Researcher: A phenylalanine, set in a helix just after two serines, stands out in the binding site of our target, the Clostridiaceae 50S ribosomal protein L7Ae/L30e/S12e/Gadd45.

The target sequence is: MKNNEKFYNLLRIAKKAGALTEGYNRVENAIKNKKVFLVFISKELSINSQRKFKNYALKKEFYLIENAPLDDIGEFLGNSNIKVLGITDSSFSTSLKSLYIKD

The starting minibinder, 94 residues long, is: NLARIKIKSITVEEIEPGYQRVEVKLKNLDDVAYDNVKVRARAGDVDLPNYKDFGPGADETVNFYFAEEYTRRTVFVEVGGVEVDSADAEAKPQ

Predicted structure:
Amino acid sequence: MKNNEKFYNLLRIAKKAGALTEGYNRVENAIKNKKVFLVFISKELSINSQRKFKNYALKKEFYLIENAPLDDIGEFLGNSNIKVLGITDSSFSTSLKSLYIKD
Amino acid sequence: NLARIKIKSITVEEIEPGYQRVEVKLKNLDDVAYDNVKVRARAGDVDLPNYKDFGPGADETVNFYFAEEYTRRTVFVEVGGVEVDSADAEAKPQ
């Protein structure tokens, strides 16, 4: 499909380029080091965890996408249990955000 | 005056059909450090940012990944919100 296919293809390229941080703890560390520009979180995170990432987004310069299909994304990336995904390159982040929001 | 961070080369590579990497090599000609320098690559209505720290005299590389094919790209370097260099994307040097 159109932007959905492009989104997943670019996501794979970003992983190969080392621009993805996968998993709650790794993304949280990347946020603290100001190395993340786009964060996806699943609605399956606890409410407290979701609130934590929302608060990070208010204080840090990254864009937060809530209710992301991290089951599908994780399966595609070969890491099916992730509930948080971070993009650590601003160029990839801008392109991925555009493709995701456009449908 | 203006920070002297200069674009030394721009290389465009098709890494997969419809996906291109733009590799920009830059040099800080000054003997002072500049942190969080903004480098942008613009094509059509797409404007991709990236950020790099430059130590005194440092050579640095910044990459941009485009999910569409474009005929021409322009790279800009900004320090403190002020443009200090720009260049068009070129074919790989021989």

Modeller: Every structure and binding effect discussed here is computed, not measured. At the start, binder residues I15, E16 and Y19 meet the target helix carrying N9, L10, R12 and I13. Binder residues 48 to 51 and Y65 meet the target stretch from D89 to S95, which includes that phenylalanine, F92.

Researcher: How would binding shift if the binder took on I15→V, L48→H, F64→Q and Y65→T?

Modeller: It would likely weaken greatly, so the start remains the baseline. Originally I15 rests on target I13, L48 on target T94 and Y65 on target F92, while F64 grazes target S91. The variant cannot be placed reliably. Losing so much nonpolar surface may be the cause, but no single replacement can be blamed.

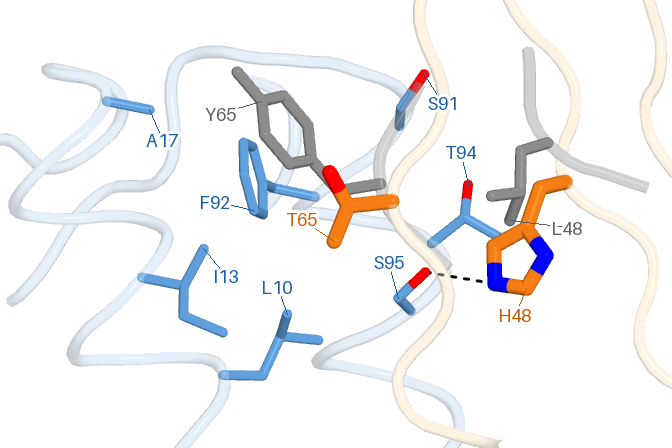
Y65→T and L48→H near target F92, T94 and S95, with old side chains gray, new ones orange and target residues blue. Each close-up shows one of several predicted models, with close polar atoms joined by dashes; the text goes by what most predictions agree on, which may be fewer bonds.

Researcher: Is N50→R harmful or helpful to the complex?

Modeller: Very harmful, by prediction. Binder N50 hydrogen bonds to D89 and S90 in a target loop, and with arginine no dependable arrangement emerges. A positive charge near aspartate sounds attractive, but arginine may be too long for a spot that suits a short amide.

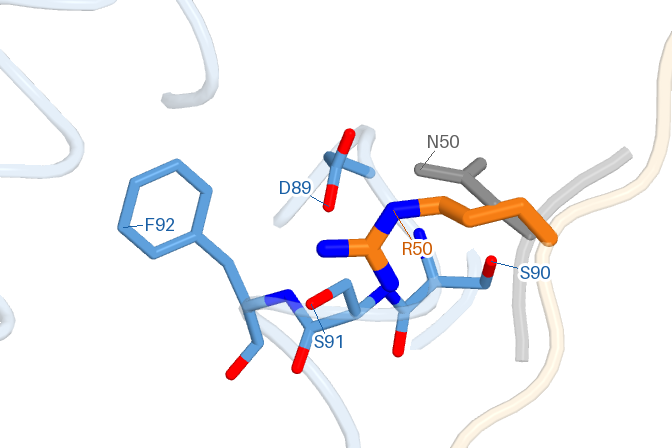
N50→R beside target D89, S90, S91 and F92.

Researcher: Would skipping the combination E16→P, Y19→E, L48→E and Y65→F mean missing a better binder?

Modeller: No, predicted binding declines steeply. In the baseline, E16 forms a salt bridge with target R12, and Y19 lies across target N9, L10 and I13. The variant's placement is uncertain. Proline cannot keep that bridge and may distort the strand, and the glutamates put charge where uncharged side chains were nestled, but these effects cannot be separated.

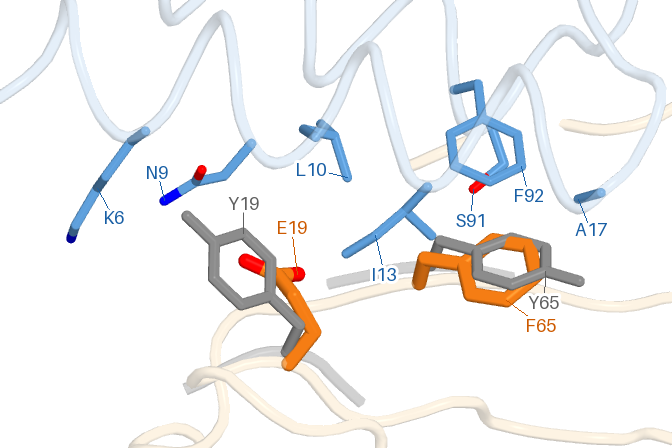
Y65→F and Y19→E with target N9, L10, I13 and F92.

Researcher: Tell me whether P49→H affects binding.

Modeller: It seems to: modelled binding improves, and this becomes the baseline. The proline leans on target T94 and bonds through its backbone to target S90 and S91, whereas the histidine's backbone bonds to T94. Binder N63 gains a backbone hydrogen bond to S91, and Y65 trades its own for packing against target L10 and S91. Binder L48 and Y51 lose their hold on T94 and S90. Removing proline may let the strand settle differently.

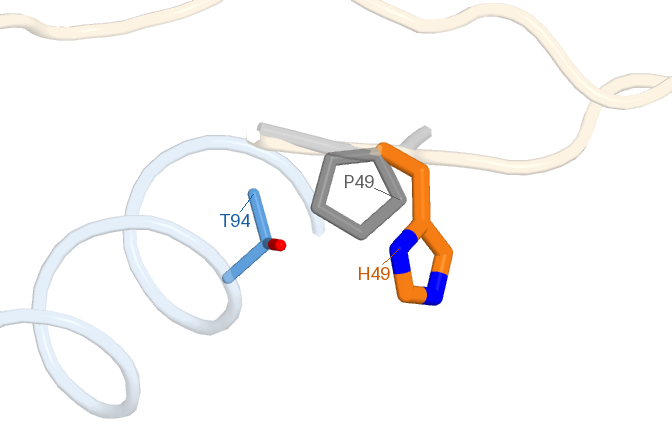
P49→H next to target T94.

Researcher: What would happen to binding with Y19→D, H49→S, Y65→K and A67→M?

Modeller: It would be expected to weaken sharply. This step swaps the tyrosines covering target I13 and F92 for charged residues, and enlarges A67, which sits against target K6 and L99. No trustworthy pose results. The lost rings are plausible culprits, though nothing here isolates them.

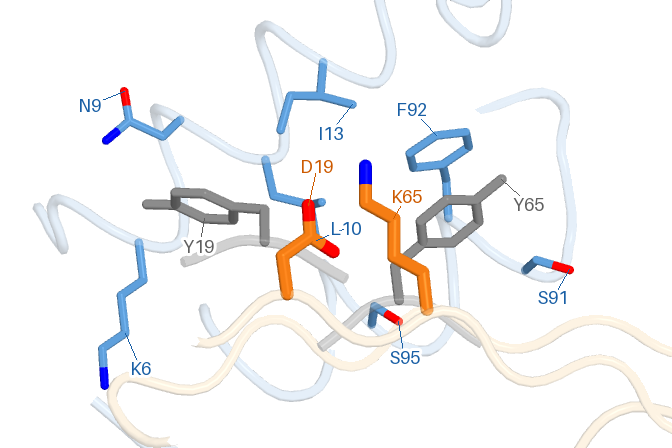
Y65→K and Y19→D with target N9, L10, I13 and F92.

Researcher: Does E16→Y help or harm the complex?

Modeller: It is predicted to harm it badly. In the baseline, E16 pairs with target R12 and K16 and touches I13, while the tyrosine variant finds no clear position. A bulky neutral ring is probably a poor substitute for a carboxylate beside those positive charges.

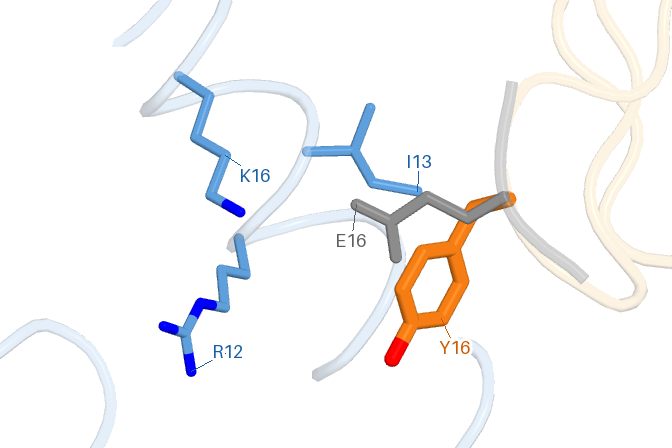
E16→Y near target R12, I13 and K16.

Researcher: If I leave out E83→V, do I miss a better binder?

Modeller: No, computed binding declines. Neither side chain makes lasting contact with the target, so the interface doesn't explain the loss.

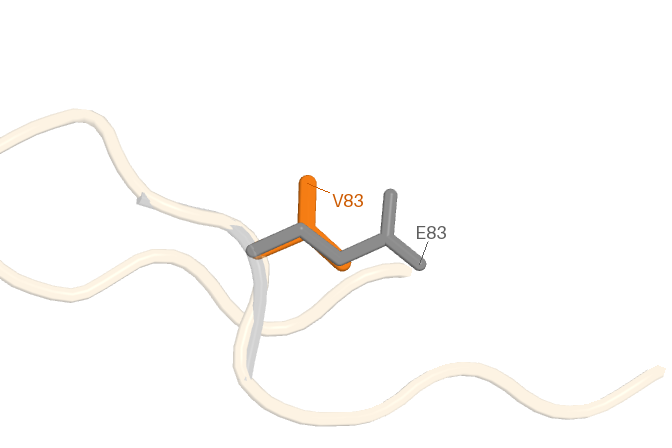
E83→V, with no target residue near enough to draw.

Researcher: Does Y19→L affect how the binder holds the target?

Modeller: It appears to: predicted binding weakens. The tyrosine hydrogen bonds to target N9 and lies against N9 and I13, whereas leucine touches N9 and L10. The binder shifts, and E16 loses target I13 and K16. New contacts, including a salt bridge from binder E68 to target K102, apparently don't compensate. Leucine may lack the ring's reach along this helix.

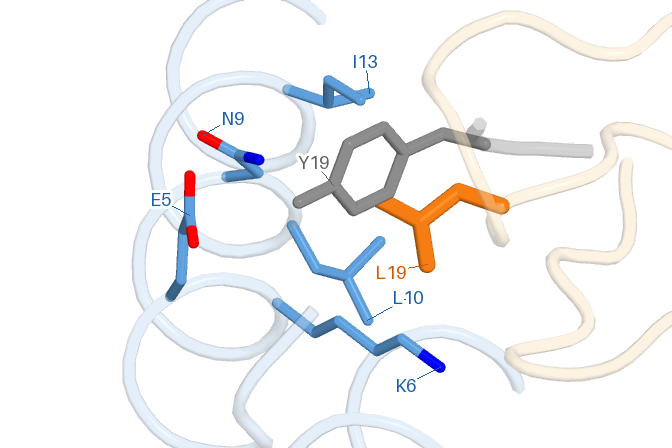
Y19→L against target K6, N9, L10 and I13.

Researcher: How would binding respond to Y65→N?

Modeller: It would likely become much weaker. Binder Y65 nestles among target L10, S91 and F92, with its backbone bonded to S95. With asparagine, the complex has no reliable geometry. This lone replacement suggests that a small polar side chain cannot cover that largely nonpolar patch.

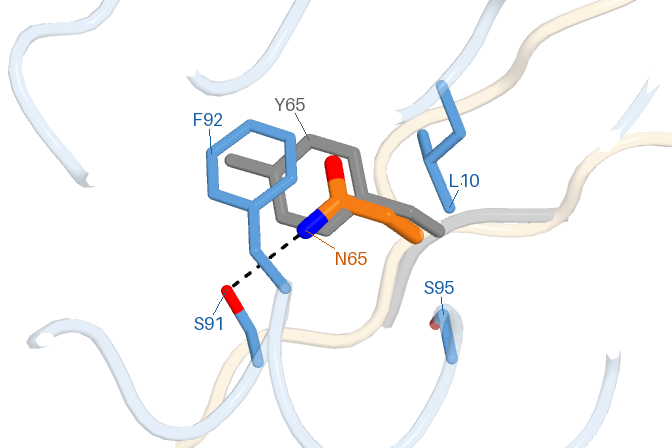
Y65→N among target L10, S91, F92 and S95.

Researcher: Is F64→L harmful or helpful?

Modeller: Helpful, as modelled, and it joins H49 in the baseline. The phenylalanine only brushes target S95, and the leucine only brushes S91, but the binder moves. Its L48 now rests on target S91 and T94, and Y19 switches its hydrogen bond from target N9 to the backbone of K6. The links from E16 to target K16 and from H49 to target T94 disappear. The benefit may come indirectly, from this reseating.

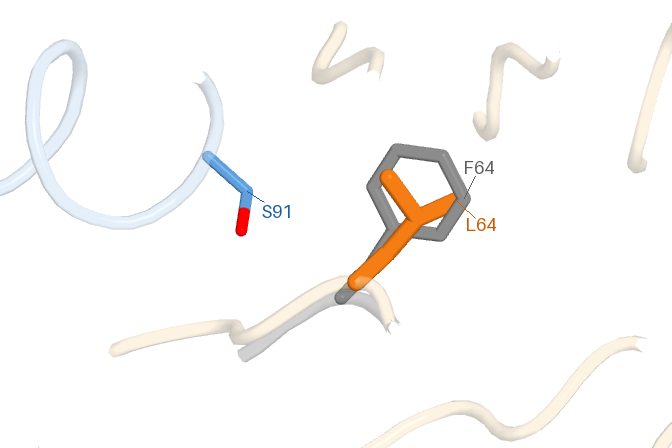
F64→L beside target S91.

Researcher: Would passing over E23→K cost me a better binder?

Modeller: No, it is predicted to bind about the same, and the baseline stays. Neither residue engages the target consistently, which fits a charge reversal having little effect.

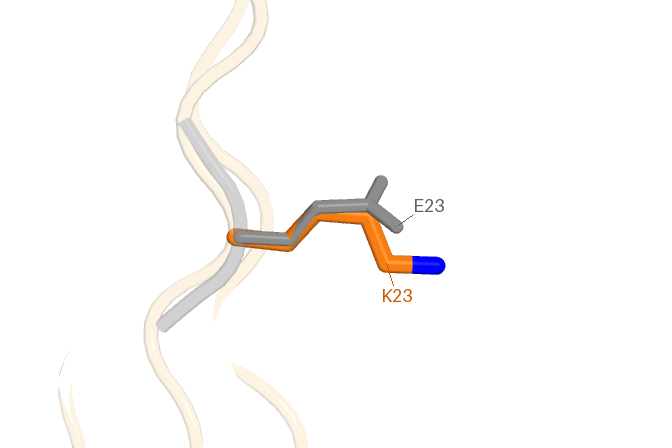
E23→K, with no target residue within drawing distance.

Researcher: Tell me whether L48→Q changes binding.

Modeller: It seems to: computed binding falls a long way. Glutamine keeps leucine's contacts with target S91 and T94 and adds a hydrogen bond to S95, so the contacts alone don't account for it. Perhaps taking an amide out of water costs more than that bond returns.

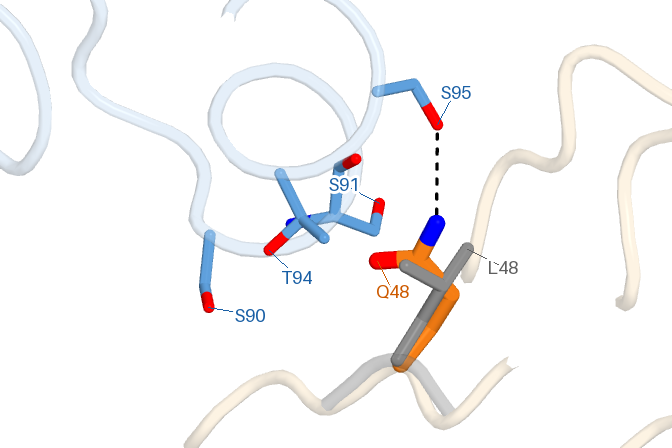
L48→Q near target S90, S91, T94 and S95.

Researcher: How would binding shift if the current baseline took on E83→V?

Modeller: It would probably not shift, so the replacement is not kept. Position 83 still has no stable target contact, though binder Y19 slips off target K6. The same replacement lowers predicted binding in the earlier baseline, so an effect can depend on the surrounding design.

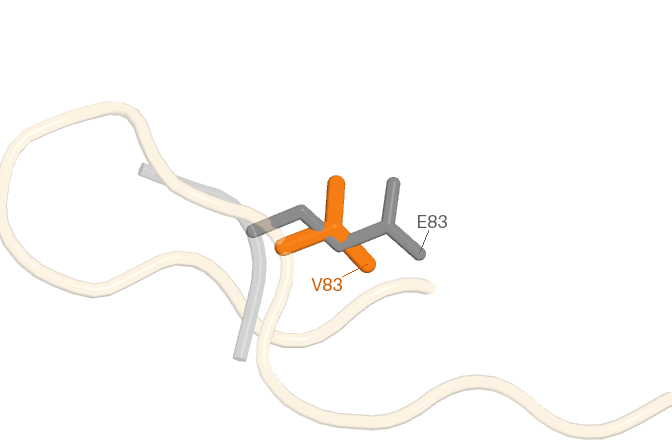
E83→V, with no target residue close enough to show.

Researcher: Is E16→S good or bad for the complex?

Modeller: Bad, according to the prediction. Glutamate bridges to target R12 and presses on I13, while serine loses the bridge and hardly reaches I13. Binder Y19 also comes off target K6. Together with the tyrosine result, this suggests that glutamate's charge and shape both suit this spot.

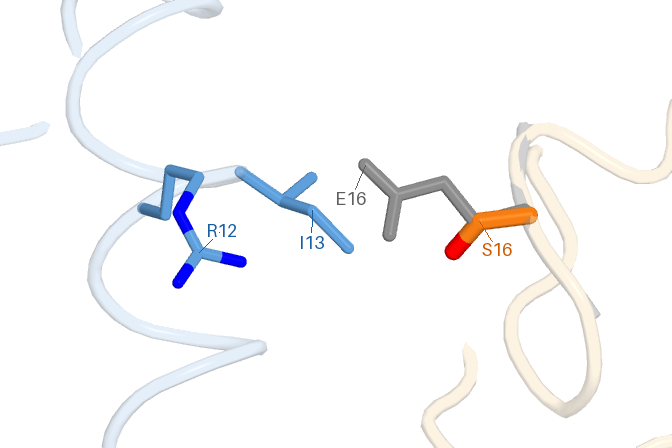
E16→S beside target R12 and I13.

Researcher: Would I miss a better binder by omitting L48→F?

Modeller: No, expected binding drops severely. Phenylalanine touches target S91 and T94 as leucine does, but binder Y19 and A67 lose their contacts with target K6. The larger ring may nudge the binder out of position. Since glutamine also fares poorly, both shape and nonpolar character seem to matter here.

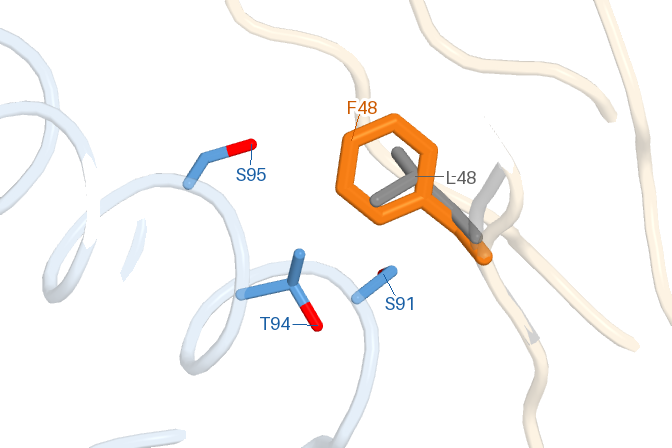
L48→F against target S91, T94 and S95.

Researcher: Do E14→K, Y19→F, E23→K and R73→F together affect binding?

Modeller: They seem to: predicted binding improves, and all four enter the baseline. Only position 19 steadily touches the target. Phenylalanine gives up tyrosine's hydrogen bond to the target K6 backbone but still covers K6, N9, L10 and I13, while binder A67 loses target L10. The hydroxyl looks dispensable, though no one replacement can take the credit.

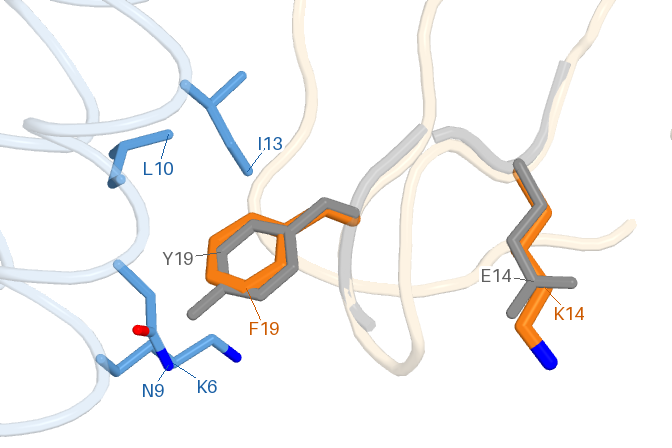
Y19→F and E14→K, with target K6, N9, L10 and I13.

Researcher: What would I15→N, F19→Y, H49→P and L64→F do to binding?

Modeller: They would likely weaken it greatly, so the baseline holds. Asparagine loses I15's light touch on target I13, and the other three restore starting residues. Proline keeps the backbone bonds to target S90 and S91 but lacks the side-chain bond that H49 now makes to S90. Packing on S91 loosens at binder position 64 and vanishes at L48. Hydrogen bonds appear too, such as Y19 to the target K6 backbone, but apparently don't make up the difference. The blame cannot be divided among the four.

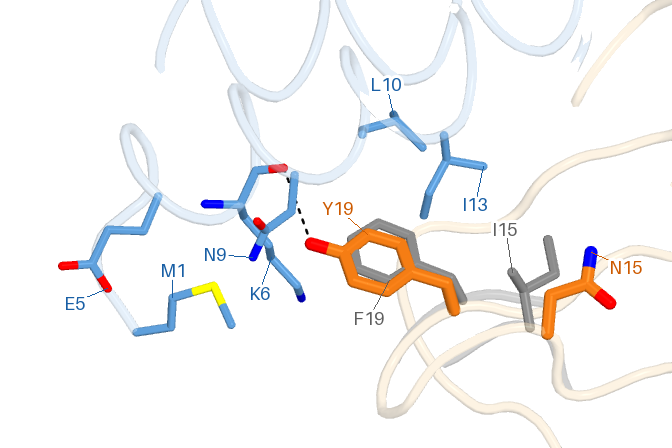
F19→Y and I15→N, with target K6, N9, L10 and I13.

Researcher: Which design comes out best overall?

Modeller: The one carrying E14→K, Y19→F, E23→K, P49→H, F64→L and R73→F. It is predicted to bind far better than the start, with a confidently modelled interface.

Its sequence is: NLARIKIKSITVEKIEPGFQRVKVKLKNLDDVAYDNVKVRARAGDVDLHNYKDFGPGADETVNLYFAEEYTRFTVFVEVGGVEVDSADAEAKPQ

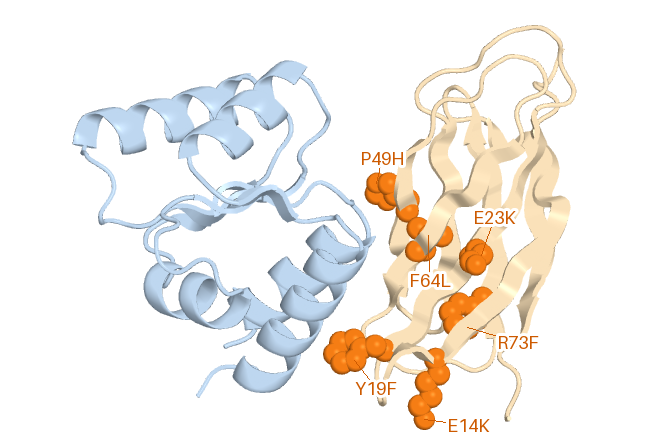
The whole final complex, with the target pale blue, the binder pale orange and side chains that differ from the start as orange spheres.

Researcher: So what does this target want from a binder?

Modeller: The predictions favor an aromatic ring at binder position 19, spanning target K6, N9, L10 and I13, and glutamate at 16, paired with target R12. They favor keeping tyrosine at 65 against target F92, and leucine at 48 against target S91 and T94. Along target D89 to S91, they prefer hydrogen bonds from histidine at 49 and asparagine at 50, with leucine at 64 alongside. Binder N36, Y51 and A67 also touch target K35, F37 and K6 respectively, though no step tests them alone.

They argue against shrinking the rings at 19 and 65, removing the charge at 16, putting proline at 49 or arginine at 50, and making 48 polar or bulkier. An added hydrogen bond or salt bridge does not by itself mean stronger predicted binding.